Designing a minibinder against a DUF4426 domain protein

The target is a DUF4426 domain-containing protein from a Chthoniobacterales bacterium. Its binding site combines strands bearing lysines and an isoleucine, a short helical stretch with neighbouring phenylalanines, and a mostly polar loop.

Target sequence: MKTQMISAGSALLFVATGLAAWLPAPGMADPSASPAPTAAKLVIEPSSSRLAGGTAKLAVNPLSRSGSNYVGDYRIKVIPYFFKNENGRLIIEVSEPKLQQMLEGGVTSFVGEAKANHSDLKHKITARATPAGRKSGALTFTVATDNGPLVFNTSYKIVPQ

Starting binder, a helical protein of 87 residues: MSLDDLFDELMNEEYPDGSDEESYRRRTVRKLRRRGAPGQMTERQLRRNARRYDRQLREDGFSPEERELALEEFRRFYRRVKAELAA

Backbone model:
Amino acid sequence: MKTQMISAGSALLFVATGLAAWLPAPGMADPSASPAPTAAKLVIEPSSSRLAGGTAKLAVNPLSRSGSNYVGDYRIKVIPYFFKNENGRLIIEVSEPKLQQMLEGGVTSFVGEAKANHSDLKHKITARATPAGRKSGALTFTVATDNGPLVFNTSYKIVPQ
Amino acid sequence: MSLDDLFDELMNEEYPDGSDEESYRRRTVRKLRRRGAPGQMTERQLRRNARRYDRQLREDGFSPEERELALEEFRRFYRRVKAELAA
């Protein structure tokens, strides 16, 4: 057995001296106290989806970060079937690792739910973000419905408060 | 509440039970009968409400073609409600 590990092993207890190195970079201790609100909002641009005989338009108010979710209000207007108009609450699950992946330029997939305000209607949401910058990019946003998926090709921005 | 306001609500509000046109129409007829204003559904009123609806759809970013389809369906709905109130 080679004792080279013991030479490095003295470093193990001096990695406890690494406690001193734990203090180290004064600049480190401070800065990355990332401003808590740097990704406080997710803005999804209004967009449309075609369906048989009509068009659905999605509008989403800026979504607020809450835990690992972005939450807020949505509205869908459907023409010519105006009696299919819907508004409600949108929840999109974006974990901290996924948020970081997006901010680093990685294509990221996530899920969510839209719950209508005045019915028991709920829609499963699937989405894929394709970053174009650190805090913006393309977004494919799919809403599952009884008549098949509504696919919205839109964009997103991640903004502070 | 004016007839303009009523139709604005109907075109923009979600109804809990009204996911199909028939249910939505029946509810509209009931609201108009309760308000005692069936005779106020003139062609002039239709044109005014259609212009308001068109403006809202334009603000929502619907194309001219999409808006024309929506207005055609709105006029049909309006006239069906009017006919049912007159029956």
């Amino acid at each position: 057995m080679k004792t080279q590990m013991i030479s490095a092993g003295s470093a193990l207890l001096f990695v406890a001296t690494g406690l001193a190195a734990w203090l180290p970079a004064p600049g480190m201790a401070d800065p990355s106290a990332s401003p808590a609100p740097t990704a406080a909002k997710l803005v999804i641009e209004p967009s449309s989806s075609r369906l048989a005989g009509g068009t659905a338009k999605l509008a989403v108010n800026p979504l607020s970060r809450s835990g690992s979710n972005y939450v807020g209000d949505y509205r869908i207007k459907v023409i010519p079937y105006f009696f299919k108009n819907e508004n409600g609450r949108l929840i999109i699950e974006v974990s901290e690792p996924k948020l970081q992946q997006m901010l680093e330029g990685g294509v990221t997939s996530f899920v969510g739910e839209a719950k209508a305000n005045h019915s028991d209607l709920k829609h499963k949401i699937t989405a894929r973000a394709t970053p174009a910058g650190r805090k913006s990019g393309a977004l494919t946003f799919t809403v599952a419905t009884d008549n098949g998926p509504l696919v919205f090709n839109t964009s997103y921005k991640i903004v502070p408060q | 509440m004016s007839l303009d306001d009523l139709f604005d609500e109907l075109m923009n509000e979600e109804y809990p039970d009204g996911s199909d046109e028939e249910s939505y129409r029946r509810r509209t007829v009931r609201k108009l009968r309760r308000r005692g204003a069936p005779g106020q559904m003139t062609e002039r009123q239709l044109r005014r409400n259609a212009r308001r609806y068109d403006r809202q759809l334009r603000e929502d970013g619907f194309s001219p073609e999409e808006r024309e389809l929506a207005l055609e369906e709105f006029r049909r709905f309006y006239r069906r409600v009017k006919a049912e109130l007159a029956a």

At the start, binder Met11, Glu21, Tyr24 and Phe77 gather around target Phe82 and Phe83. Binder Phe62, Glu66 and Ala70 cover target Ile79, and binder Asp60 forms a salt bridge with target Lys77. All structures and binding effects described here come from computation, not measurement. Each candidate is made from the running best and compared with it.

1. Per the model, Y15S moves binding upward from the starting design. Binder Tyr15, in a loop, has no lasting contact with the target. Serine hydrogen-bonds to the backbone of target Phe83, while its own backbone pairs with that of target Asn85. The small polar side chain probably lets the loop settle closer, outweighing a lost contact between binder Leu57 and target Ile79. Y15S is carried forward.

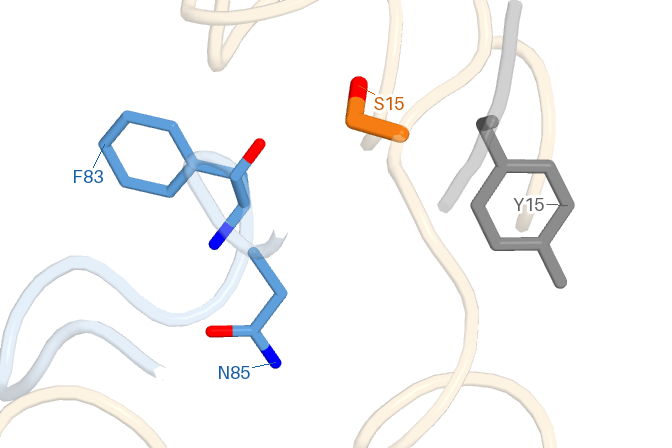
Y15S beside target Phe83 and Asn85, with the old side chain in gray, the new one in orange and target residues in blue. Here and below, any dashes link polar atoms that lie close in one sampled model; a bond that most other predictions lack is treated as absent in the text.

2. My expectation from the model is that E14D/E66N greatly weakens binding. Binder loop residue Glu14 lies against target Glu86, Ala116 and His118 and hydrogen-bonds to the backbone of Asn117 and His118. Binder Glu66, in helix 4, hydrogen-bonds to target Thr55 and touches Ile79. The candidate cannot be placed reliably. Shorter side chains may fail to reach these partners, but the two effects cannot be separated. Neither mutation is kept.

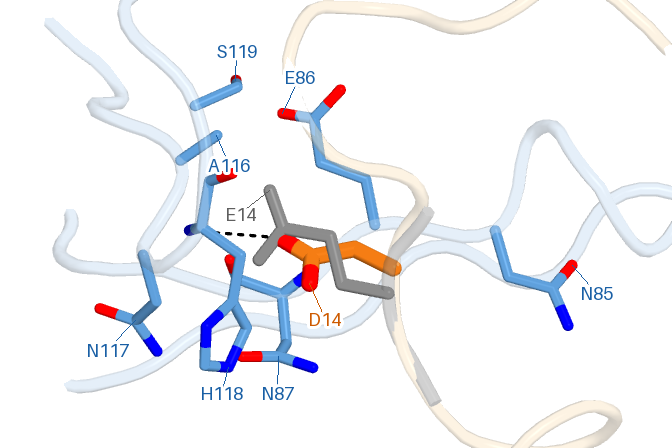
E14D with nearby target residues, including Glu86, Ala116, Asn117 and His118.

3. Swapping in A70E is predicted to leave a far weaker binder. Ala70, in binder helix 4, sits against target Ile79, and with glutamate no dependable complex emerges. A larger, charged group probably fits poorly against this hydrophobic surface, where it would have to shed water. Alanine stays.

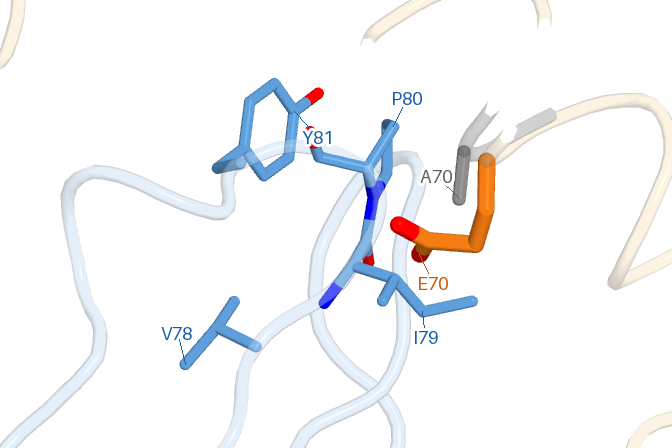
A70E laid onto the earlier design's pose, beside target Val78, Ile79, Pro80 and Tyr81.

4. The computed outcome of D60E/F77V for target engagement is a large loss. Asp60, in binder helix 3, pairs with target Lys77, and Phe77, in binder helix 4, rests on target Phe82. The new contacts are too uncertain to describe. Glutamate keeps the charge but changes the reach, while valine removes a ring, so either could be responsible. Both are dropped.

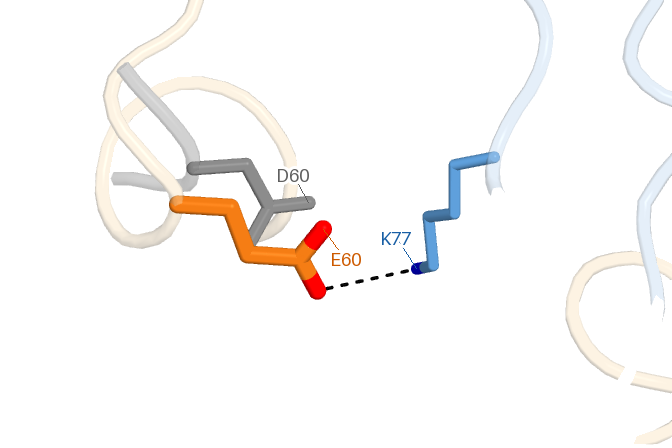
D60E beside target Lys77.

5. In the computational screen, Y24W is predicted to leave binding about unchanged. At this position in binder helix 2, both rings meet target Phe82 and Phe83, suggesting that tyrosine already supplies enough aromatic surface. A new hydrogen bond from the backbone of binder Ser19 to target Lys84 brings no evident benefit. Tyr24 stays.

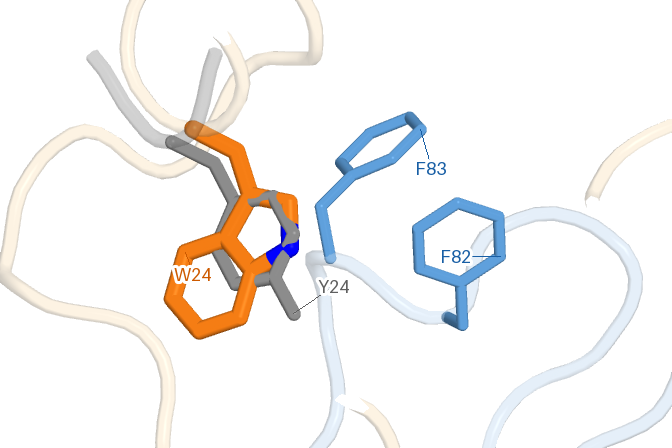
Y24W with target Phe82 and Phe83.

6. With E13H/D20A, the candidate is likely a poorer binder than the running best, as modelled. Binder Glu13 only grazes target Asn85 and Asn87, and histidine grazes just Asn85. Binder position 20, also in a loop, skims target Phe83 before and after. Binder Leu57 even regains target Ile79, so the contacts do not explain the loss. The pair is discarded.

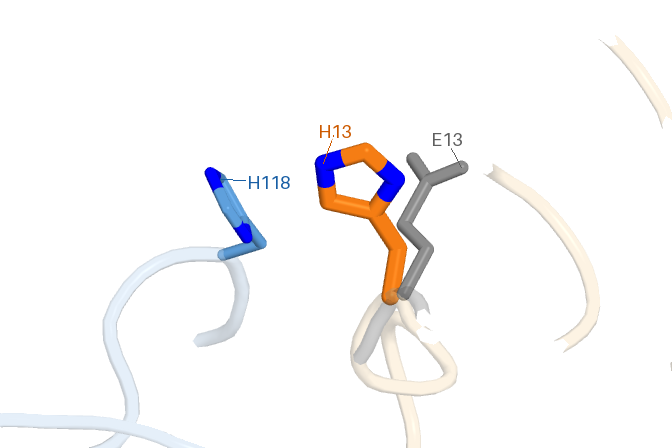
E13H near target His118.

7. Per the model, binding after S19W moves neither clearly up nor down. Binder loop residue Ser19 touches target Lys84. Tryptophan keeps that contact, hydrogen-bonds to the lysine's backbone and reaches target Leu121 and Thr145. The cost of holding a bulky group on a loop may offset the added contact. The mutation is not kept.

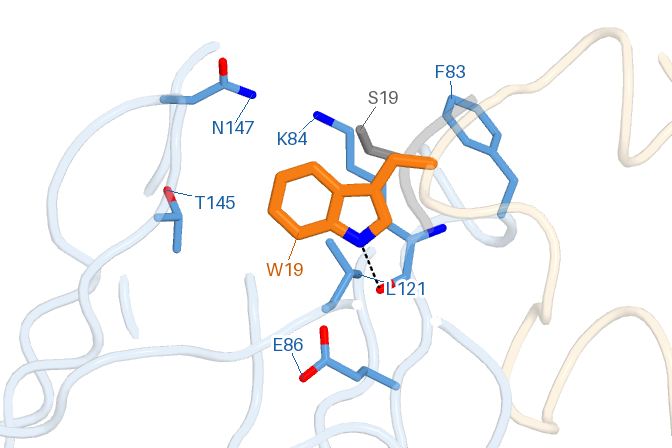
S19W among target residues including Lys84, Leu121 and Thr145.

8. My reading of the prediction is that F62L weakens binding sharply. Phe62, in the loop between binder helices 3 and 4, lies across target Lys57, Lys77 and Ile79. With leucine, no trustworthy arrangement is found. A flat ring can cover both isoleucine and the hydrocarbon stems of lysines, which the smaller, branched leucine may not manage. Phe62 stays.

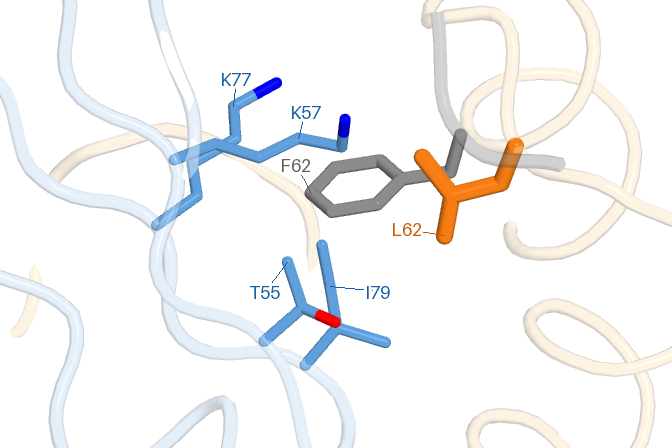
F62L with target Thr55, Lys57, Lys77 and Ile79.

9. Swapping in Y53L is expected to leave a much weaker binder. Tyr53, in binder helix 3, only brushes target Ile79 and Phe82, yet the candidate has no reliable placement. Such light contact does not explain the result, though the ring might support the binder's own fold. Tyrosine is retained.

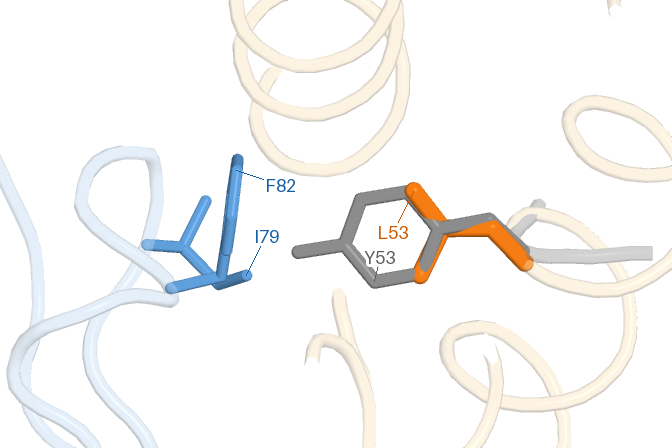
Y53L near target Ile79 and Phe82.

10. The predicted outcome of L69W for engagement is essentially no change. Leu69, in binder helix 4, just reaches target Pro80, whereas tryptophan lies against Gly53, Gly54 and Pro80. Meanwhile, binder Ser15 loses its hydrogen bonds to target Phe83 and Asn85, so gain and loss may cancel. Leu69 stays.

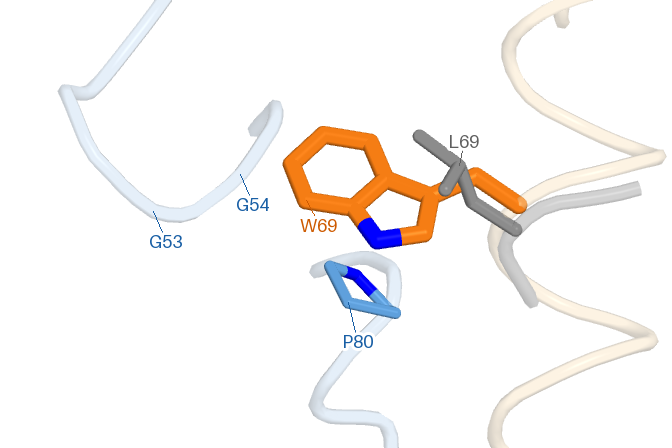
L69W beside target Gly53, Gly54 and Pro80.

11. In the screen, E13Q is predicted to leave binding much as it is. Both side chains at this binder loop position make only glancing contact with target Asn85 and Asn87, so the negative charge seems to matter little. The running best is unchanged.

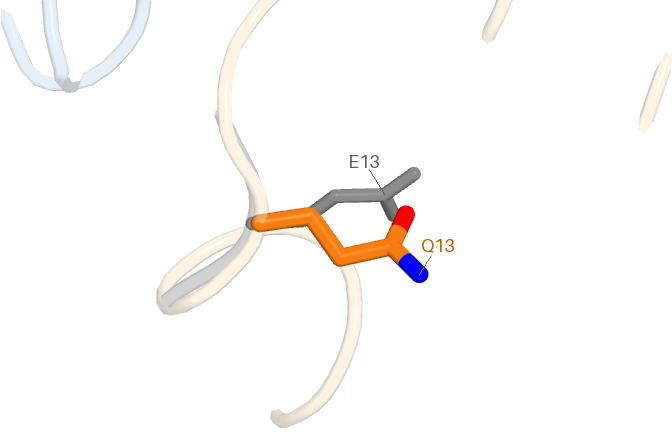
E13Q, with no target residue close enough to be drawn.

12. F62W/F74I in the binder: likely far poorer than the running best, by prediction. Binder Phe62 covers target Lys57, Lys77 and Ile79, while Phe74, in binder helix 4, lightly touches target Phe82. The altered complex is too uncertain to interpret. Tryptophan may be too bulky for a spot suited to phenylalanine, but F74I could also contribute. Neither is kept.

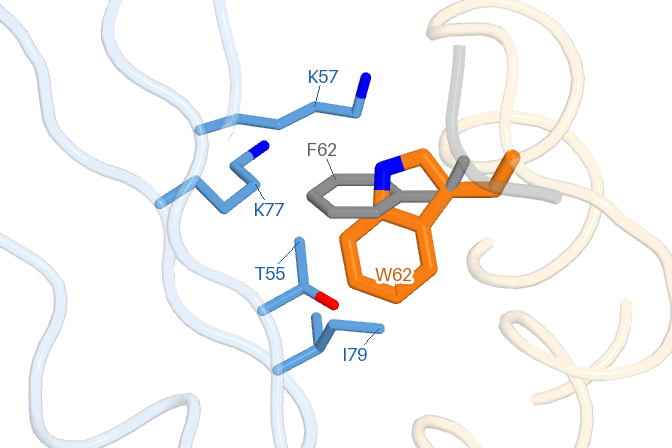
F62W laid onto the earlier design's pose, with target Thr55, Lys57, Lys77 and Ile79.

13. Per the model, E73F moves binding upward from the running best. Glu73, in binder helix 4, contacts target Pro80 and Phe82. Phenylalanine keeps these partners and adds target Tyr81 and Phe83. A ring probably suits this nonpolar, aromatic patch better than a carboxylate, which prefers water. E73F is carried forward.

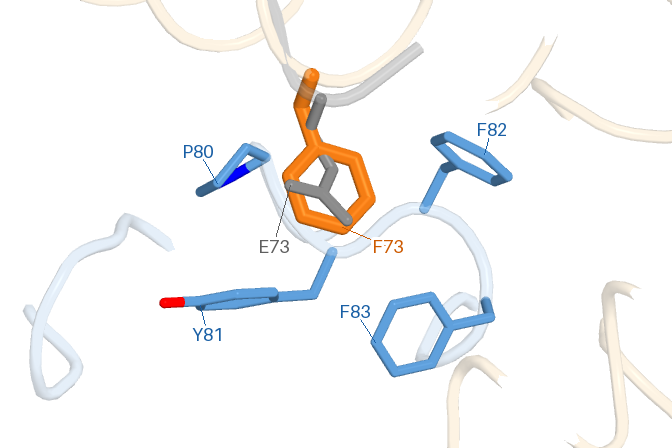
E73F with target Pro80, Tyr81, Phe82 and Phe83.

14. My expectation from the model is that S19G strengthens binding. In the running best, the backbone of binder Ser19 now hydrogen-bonds to target Lys84, and glycine does the same, so contacts alone do not explain the gain. Glycine may ease a loop shape less accessible to serine or tryptophan. S19G is carried forward.

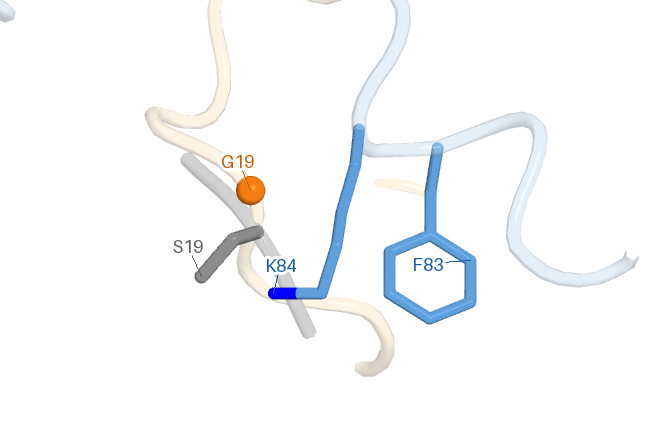
S19G beside target Phe83 and Lys84.

15. Swapping in E21D/Y53N is predicted to leave a far weaker binder. Position 21, in binder helix 2, touches target Phe83 with either acid. Binder Tyr53 now rests against target Phe82, a contact that asparagine gives up. Binder Phe62 also loses target Lys77, and binder Phe74 loses Phe82. New contacts from binder Leu10 and Gly61 do not compensate. Given Y53L, losing the ring is the likelier cause, although E21D is never tested alone. Both are dropped.

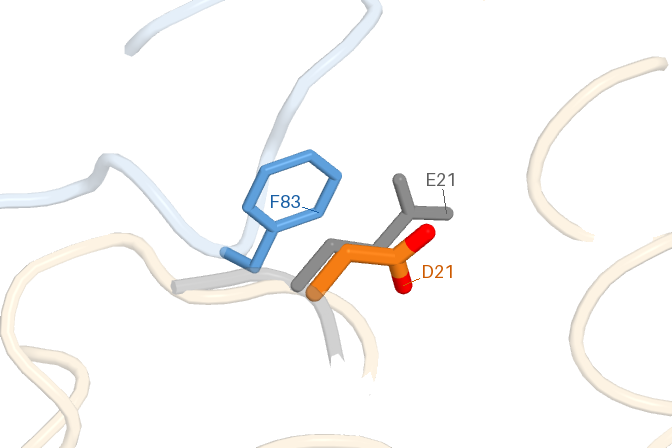
E21D beside target Phe83.

16. The computed outcome of M11L/P38A for engagement is an improvement. In binder helix 1, Leu11 preserves methionine's contact with target Phe82 and its backbone hydrogen bond to target Asn85. Binder loop position 38 has no persistent target contact either way. Binder Glu14 trades target Asn117 for Asn85, and binder Ser15 loses its backbone pairing with Asn85. The less flexible leucine may be cheaper to hold in place, but neither mutation can be credited alone. Both are carried forward.

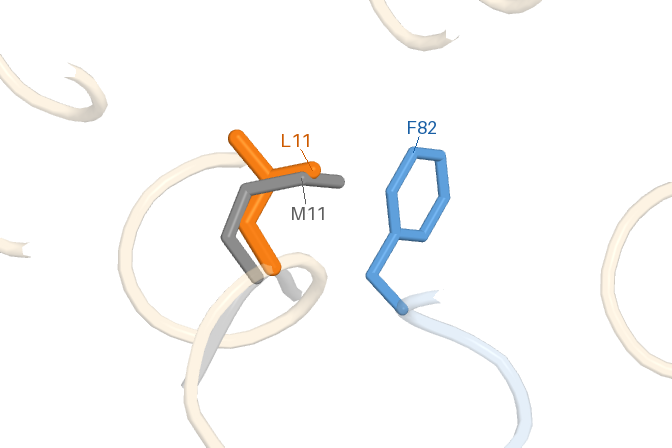
M11L beside target Phe82.

17. In the screen, Y78W is predicted to weaken binding. Neither ring at this position in binder helix 4 engages the target consistently, and binder Glu14 regains a hydrogen bond to the backbone of target Asn117. The contacts leave the loss unexplained. Tyr78 stays.

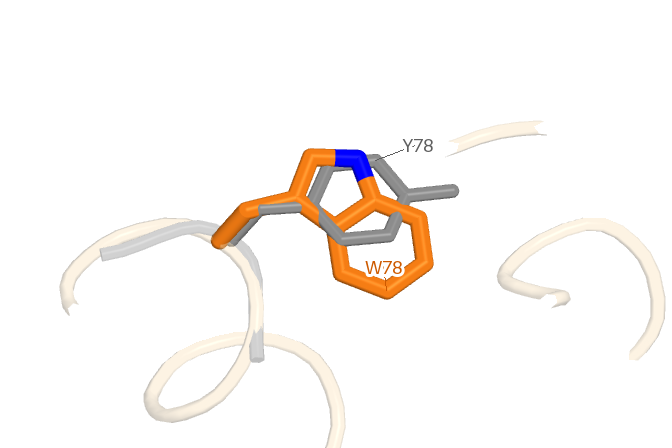
Y78W, with no target residue near enough to be shown.

The overall best is candidate 16, which carries M11L/Y15S/S19G/P38A/E73F. It is predicted to bind far better than the start, and its interface is modelled with confidence.

Final sequence: MSLDDLFDELLNEESPDGGDEESYRRRTVRKLRRRGAAGQMTERQLRRNARRYDRQLREDGFSPEERELALEFFRRFYRRVKAELAA

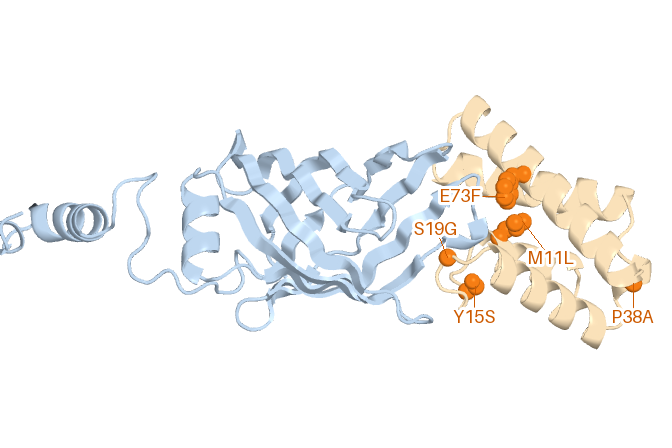
The whole final complex, with the target in pale blue, the binder in pale orange and side chains that differ from the start as orange spheres.

The predictions favor a hydrophobic, largely aromatic cradle for the target stretch from Pro80 to Phe83. Binder Leu11, Tyr24, Phe73, Phe74 and Phe77 supply it, with phenylalanine preferred to glutamate at 73. Over target Ile79 and its neighbouring lysines, they favor phenylalanine at binder position 62 and a small nonpolar residue at 70. Around this core, the best design keeps polar links from binder Asn12 and Asp60 to target Lys77, from binder Glu66 to target Thr55, and from binder Glu14 to the backbone of target His118. Small residues do well in the binder's first loop, with serine at 15 and glycine at 19.

The predictions argue against putting glutamate at binder position 70, replacing Phe62, removing the ring at 53 or enlarging the one at 78. Changes to Glu14, Asp60, Glu66, Phe74 and Phe77 also look risky, though that evidence comes only from paired mutations. Extra contact alone is not enough, as no tryptophan tried here improves predicted binding.